This site on a ParE-like toxin domain-containing protein poses a mixed chemical problem. A binder has to cover hydrophobic side chains on strands and loops while accommodating the charged residues and exposed backbone at the end of the C-terminal helix.

The target: MESRTTHSFRSAFAALPQEIQIRAQRAYHLFREDPGHPSLRFKKVAGLEKLYSVRIGLGYRALGVLEGSTIIWFWIGSHADYDRLI

The starting antibody Fv: VH: EVQLVESGGGVVQPGGSLRLSCAASGFTVSDANMHWVRQAPGKGLEWVSVIKYDEGEKYYADSVKGRFSISRDDSKNSLYLQMNSLRTEDTALYYCAKLTLSIQEGNGKLETRLEVWGQGTTVTVSS VL: QSVLTQPPSASGTPGQRVTISCSGSSSNIGSFDVNWYQQLPGTAPKLLIYSNNIRASGVPDRFSGSKSGTSASLAISGLQSEDEADYYCAAPGPHGSEVFGGGTKLTVL

The two are predicted to dock like this:
């Protein structure tokens, strides 16, 4: 599975605390090797076609849209923000 | 076509109980965040409760916490609001509503809104 | 405590432009999108505007929304008698709750 990011994702990522950035980079590397890894909790978000969630850890999540065999990560943020919207 | 139809309203004395129902069609009720919103006579809209699509987490407005219980039944594709220890200030028209979530093209922005509403069912709490 | 503040009423004559304000804070309008709902007399609320400025399906283009800082605005141009209704702004609250403004009753004179 190919993995890409949007400009908005990269801007939000850059604004995160450095500890979270490091954790997100580990999660991204792990996702490219094994998207099924239990720590990622990679799952479809119900109610939307092709929308997926992964756990970053430390109270953070990322969202992506699956287009064919490529996932495009467009959102990263706190679980509190995730929970407020989803 | 997505539709929501409420029922179960009526007249009840303070301290009484009622169970409201909301029949959903055109979508699976457990696939969306489902809400109850109420409107007292001559007043504005007040959010009451949500049950989340995923694990069914339930949240309540402070004014009803401990007295009201939201639930759903996937086999009947229905949402419920159990209302206990009713007070005169609970008198209102009760709506169920479905949250719609979409992703804005071009920038990936999440968009949420209460897009589908039922017609409402009236609850009157009086002695 | 209505977190979102709207004027309780507004009025205009047919053909005029009317605006309805919605004031919030950095924790709601400042951070999240605003939706607008129309409630015609005796009917359920109907989604009018979402994501600050996107019209819902079937909504005429004389309705528009905007957001700046911690405030949002609904504008109705070319006002018509059928626009007489209650209008509510709303934003996401904690845990997927919804926060409504107090509502504005629009009278078409």
């Amino acid at each position: 599975m190919e993995s890409r990011t949007t400009h908005s994702f990269r801007s939000a990522f850059a604004a995160l605390p450095q500890e979270i950035q490091i954790r997100a980079q580990r999660a991204y590397h792990l996702f490219r090797e094994d998207p099924g890894h239990p720590s990622l909790r990679f799952k479809k978000v119900a109610g939307l076609e092709k929308l997926y969630s992964v756990r970053i850890g430390l109270g953070y999540r990322a969202l992506g849209v699956l287009e064919g065999s490529t996932i495009i990560w467009f959102w990263i943020g706190s679980h509190a923000d995730y929970d407020r919207l989803i | 076509e997505v539709q929501l139809v409420e029922s179960g309203g009526g007249v009840v004395q303070p301290g009484g109980s009622l169970r409201l129902s909301c029949a959903a069609s055109g979508f699976t009720v457990s696939d969306a965040n489902m809400h109850w919103v109420r409107q007292a006579p001559g007043k504005g809209l007040e959010w009451v409760s949500v049950i989340k699509y995923d694990e069914g987490e339930k949240y309540y407005a402070d004014s009803v916490k401990g007295r009201f219980s939201i639930s759903r039944d996937d086999s009947k594709n229905s949402l419920y609001l159990q209302m206990n220890s009713l007070r005169t200030e609970d008198t209102a028209l009760y709506y169920c509503a479905k949250l719609t979530l979409s992703i804005q093209e071009g920038n990936g922005k999440l968009e949420t809104r209460l897009e589908v509403w039922g017609q409402g069912t009236t609850v009157t709490v009086s002695s | 405590q209505s977190v979102l503040t709207q004027p309780p009423s507004a009025s205009g004559t047919p053909g005029q432009r009317v605006t309805i304000s919605c004031s919030g804070s950095s924790s709601n309008i400042g951070s999240f999108d605003v939706n607008w709902y129309q409630q015609l007399p005796g009917t359920a609320p109907k989604l009018l505007i979402y994501s600050n400025n996107i019209r819902a399906s079937g909504v005429p283009d004389r309705f528009s929304g905007s957001k700046s800082g911690t405030s949002a605005s609904l504008a109705i141009s070319g006002l018509q008698s059928e626009d007489e209704a209650d209008y509510y702004c709303a934003a996401p609250g904690p845990h997927g709750s919804e926060v409504f403004g107090g509502g504005t009753k629009l009278t078409v004179l």

All structures and effects on binding described here come from prediction, not from laboratory experiments. Numbering is sequential along each chain. Binder residues are marked VH or VL, and unmarked residues are the target's.

At the start, VH Tyr53, VH Leu101, VH Ile103 and VH Leu110 cover the hydrophobic surface. VH Lys52 and VL His95 engage Asp83, while VL Phe32, VL Pro92 and VL Pro94 lie against Arg84.

## VL S27W

Given VL S27W, the binder is predicted to bind about as well as before. This CDR-L1 position keeps its backbone hydrogen bond to Arg84, and the indole now rests against that residue too. VL Gly93 gains a backbone hydrogen bond to Arg84 while VL Pro94 loses contact, so the changes may cancel. The starting Fv remains the working design.

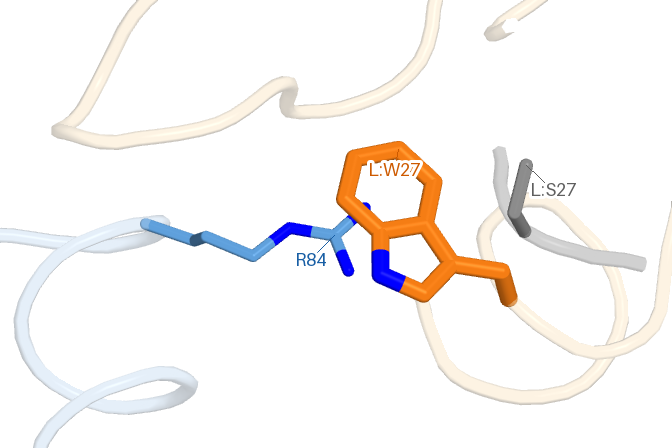
VL S27W beside Arg84, with the old side chain gray, the new one orange and target residues blue. Each close-up shows one of several predicted models, with close polar atoms joined by dashes; some don't hold up in repeat predictions, and the text doesn't count them.

## VL P94V/H95G

With VL P94V/H95G, predicted affinity is maintained. These CDR-L3 residues largely give up their packing against Arg84 and lose the hydrogen bond to Asp83, and the VH Lys52 salt bridge also goes. VH Tyr59 picks up a hydrogen bond to Asp83, which may compensate. The pair is not kept.

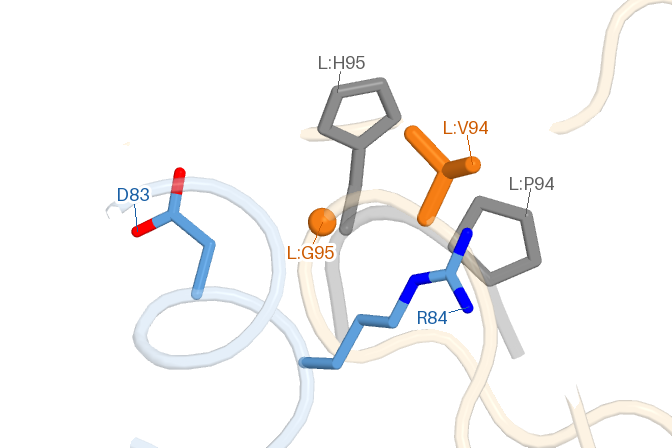
VL P94V/H95G with Asp83 and Arg84.

## VH E57R

The computed effect of VH E57R on binding is positive. The CDR-H2 glutamate has no lasting contact, whereas arginine forms a salt bridge with Asp83. Replacing a like charge near that carboxylate with a long, oppositely charged side chain plausibly explains the gain. This mutant becomes the working design.

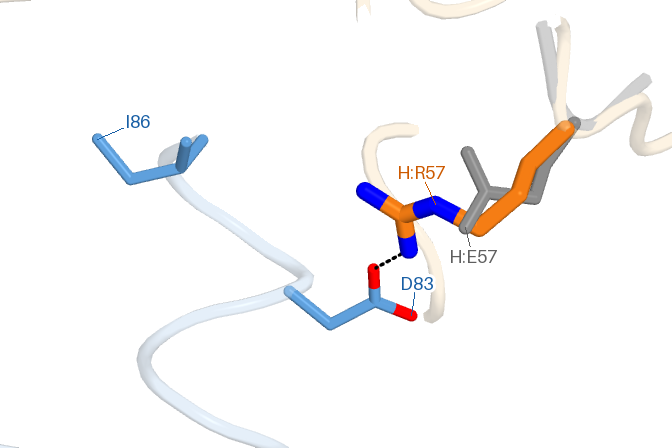
VH E57R with Asp83 and Ile86.

## VH Y59F

VH Y59F comes out neutral for predicted binding. Either ring only grazes Asp83 from CDR-H2, so the hydroxyl seems to contribute little in this background. VH Lys52 slips off Ile86 without evident cost. Tyrosine stays.

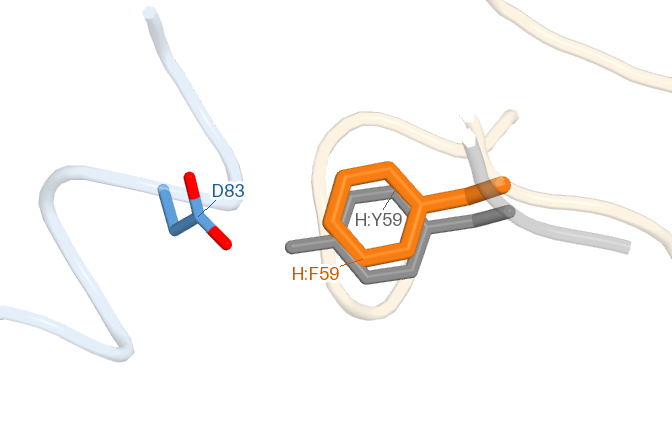
VH Y59F near Asp83.

## VH L110F

Altering the binder by VH L110F loosens its modelled grip. The CDR-H3 leucine nestles among Phe74, Leu85 and Ile86, but the mutant cannot be placed reliably. A rigid ring may be too bulky for that space, and leucine is retained.

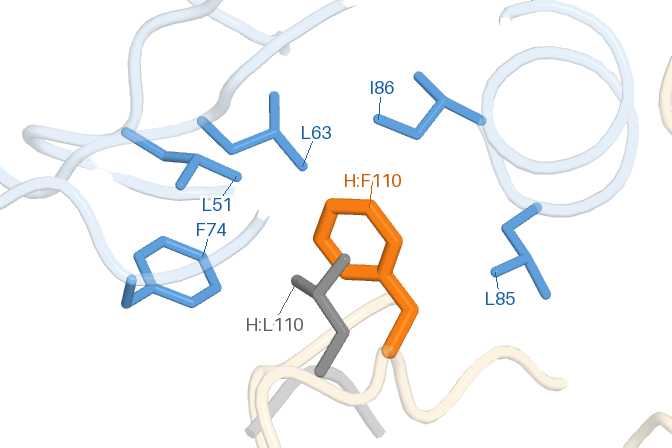
VH L110F among Leu51, Leu63, Phe74, Leu85 and Ile86.

## VL P94R

If the binder receives VL P94R, it is expected to bind much the same. Proline lies against Arg84, while the new arginine hardly reaches it, suggesting that this packing is dispensable. The working design is unchanged.

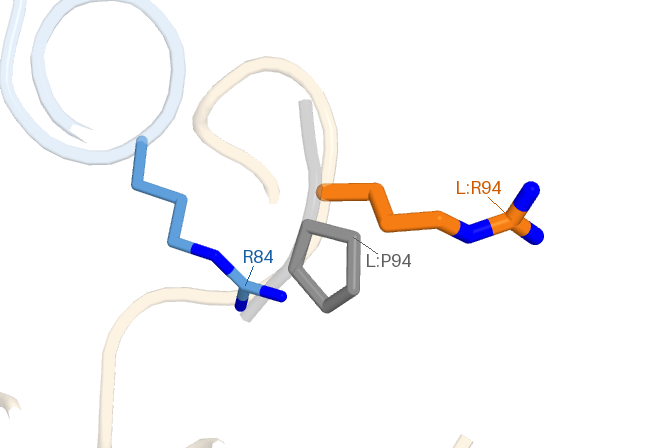
VL P94R beside Arg84.

## VL P94G

For VL P94G, predicted affinity worsens. Glycine makes little contact with Arg84, VH Lys52 loses its packing against Ile86, and VL Ser27 gains a backbone hydrogen bond to Arg84. Both losses are tolerated in other mutants, so the contacts alone do not explain the drop. Glycine may make CDR-L3 too flexible, and proline stays.

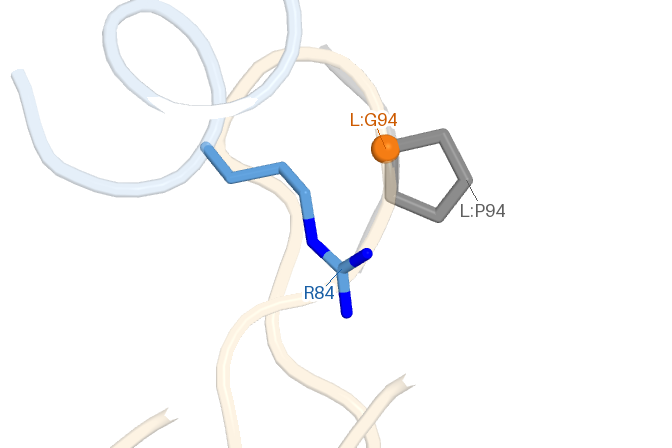
VL P94G beside Arg84.

## VH Y53F

The effect of VH Y53F on modelled binding is neutral. Both rings reach from CDR-H2 to cover Val45, Ala46 and Ile86, so this nonpolar patch appears to have no need of the hydroxyl. The mutation is not carried forward.

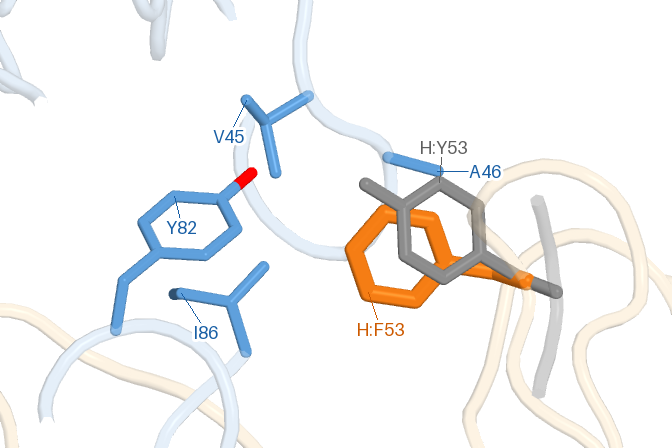
VH Y53F with Val45, Ala46, Tyr82 and Ile86.

## VH K52N/VL H95K

VH K52N/VL H95K is strongly unfavorable for predicted binding and is discarded. In the working design, VH Lys52 holds Asp83 by both carboxylate and backbone and leans on Ile86, while VL His95 hydrogen-bonds to Asp83. The mutant gives no trustworthy arrangement. The shorter asparagine may fail to replace lysine's reach and charge, but neither mutation is tested alone.

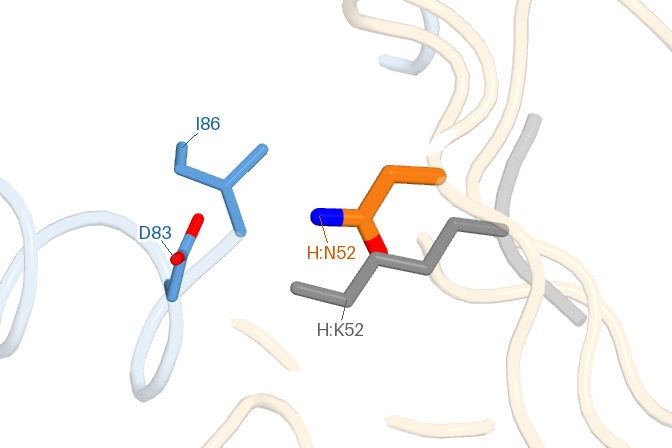
VH K52N with Asp83 and Ile86.

## VL I54K/H95G

VL I54K/H95G tightens the binder's predicted grip, and both mutations join the working design. VL position 54, in CDR-L2, has no persistent target contact before or after. VL Gly95 gives up the histidine's hydrogen bond to Asp83, and VH Lys52 loses its salt bridge. In exchange, VH Tyr59 hydrogen-bonds to Asp83 and VH Arg57 to the Ile86 backbone.

Removing the histidine may let CDR-H2 settle differently. However, the earlier pair containing VL H95G, which lacks VH Arg57, is neutral, and neither mutation here can be credited separately.

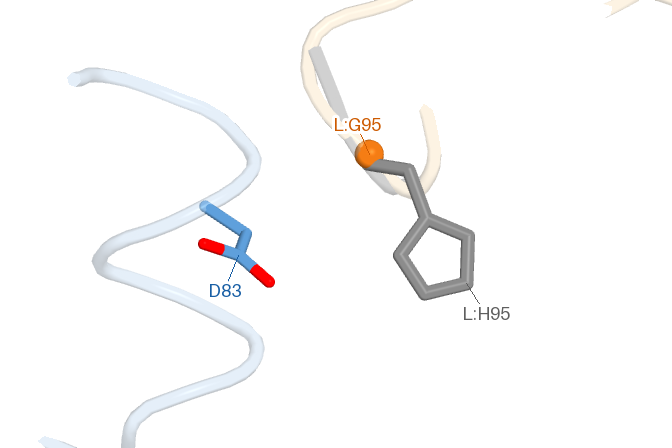
VL H95G beside Asp83.

## VH K109R

Given VH K109R, the binder is expected to bind about equally well. Neither side chain engages the target steadily from this CDR-H3 position, and the charge is conserved. Lysine remains.

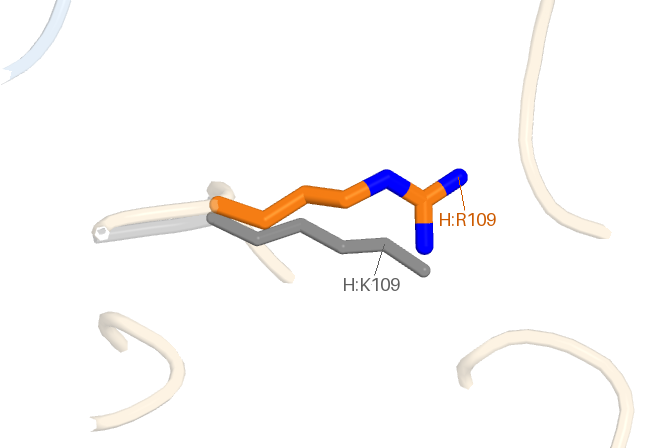
VH K109R, with no target residue near enough to draw.

## VH L110P/VL P94K

With VH L110P/VL P94K, computed affinity falls, and the pair is dropped. VH Pro110 keeps Phe74 and reaches Trp75 but abandons Leu85 and Ile86. VL Lys94 only skims Arg84, and VL Pro92 loses Leu85. Uncovering the target's hydrophobic C-terminus is a plausible cause, although the two mutations are not separated.

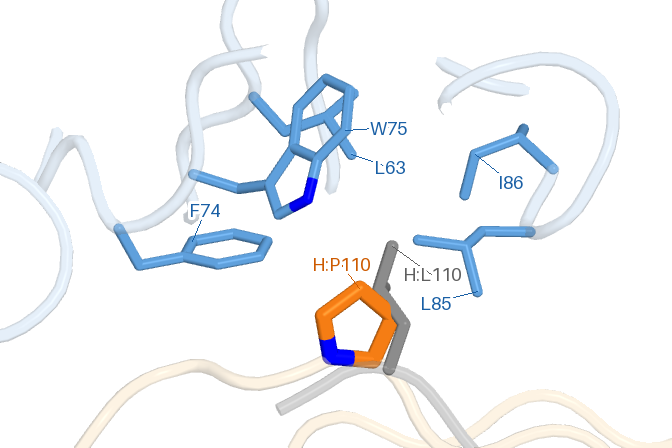
VH L110P among Leu63, Phe74, Trp75, Leu85 and Ile86.

## VL P94Y

The predicted effect of VL P94Y is neutral. Tyrosine brushes Arg84 where proline rests against it, and VL Pro92 loses its packing with Arg84 and Leu85. Close packing by this stretch again seems optional. The working design keeps proline.

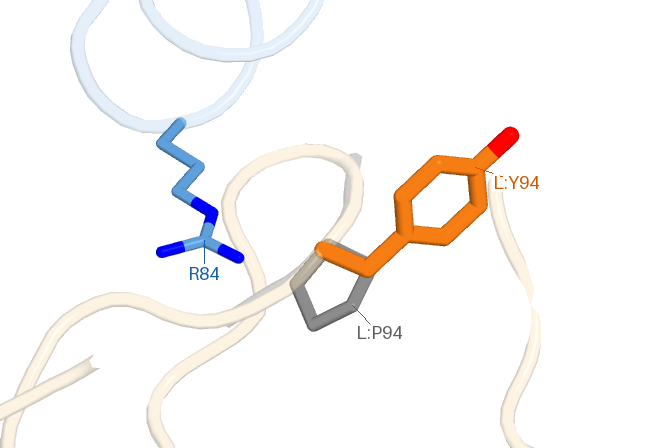
VL P94Y beside Arg84.

## VH G108L

VH G108L is strongly favorable for modelled binding and is carried forward. The CDR-H3 glycine scarcely meets Phe74, whereas leucine spreads over Val65, Ile72 and Phe74 on the strands. VH Leu110 also gains Leu63. Burying this nonpolar surface probably outweighs the lost backbone hydrogen bond from VH Asn107 to Ser8.

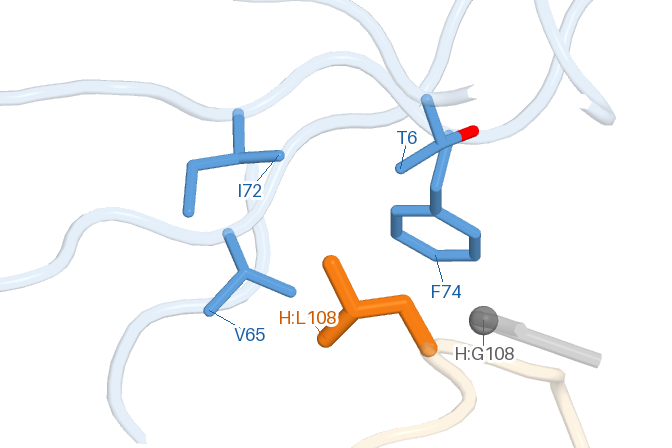
VH G108L with Thr6, Val65, Ile72 and Phe74.

## VH L110Y

Altering the binder by VH L110Y greatly loosens its predicted grip. Leucine now contacts Leu63, Phe74, Leu85 and Ile86, while the mutant's placement is uncertain. As with phenylalanine, the ring probably crowds the site, and burying a hydroxyl could add a penalty. Leucine stays.

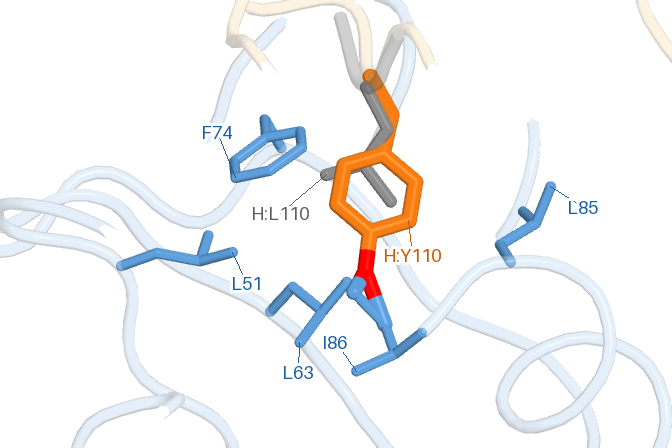
VH L110Y among Leu51, Leu63, Phe74, Leu85 and Ile86.

## The resulting design

The best design combines VH E57R/G108L with VL I54K/H95G. It is predicted to bind far better than the starting Fv, with moderate confidence in the modelled interface.

Its sequence: VH: EVQLVESGGGVVQPGGSLRLSCAASGFTVSDANMHWVRQAPGKGLEWVSVIKYDEGRKYYADSVKGRFSISRDDSKNSLYLQMNSLRTEDTALYYCAKLTLSIQEGNLKLETRLEVWGQGTTVTVSS VL: QSVLTQPPSASGTPGQRVTISCSGSSSNIGSFDVNWYQQLPGTAPKLLIYSNNKRASGVPDRFSGSKSGTSASLAISGLQSEDEADYYCAAPGPGGSEVFGGGTKLTVL

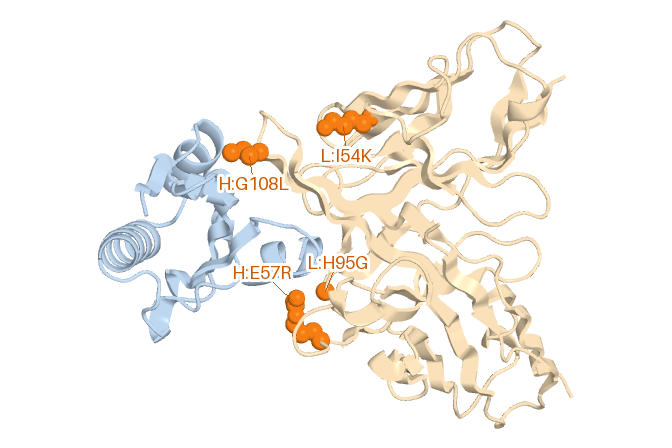
The final complex, with the target pale blue, the binder pale orange and side chains that differ from the start as orange spheres.

## What this target wants

The predictions favor aliphatic CDR-H3 side chains on the hydrophobic face: VH Leu108 over Val65, Ile72 and Phe74, and VH Leu110 between the strands and the C-terminus. VH Leu101 and VH Ile103 extend that cover, though neither is varied. At VH 53, tyrosine or phenylalanine serves.

Around Asp83 and the Ile86 backbone, they favor positive charge and hydrogen-bond donors, most clearly VH Arg57, alongside VH Lys52 and VH Tyr59. VL Gly95 and VL Lys54 are supported only as a pair. Beside Arg84, VL 94 accepts quite different side chains.

The predictions argue against aromatic rings at VH 110, glycine at VL 94, and the combinations VH L110P/VL P94K and VH K52N/VL H95K.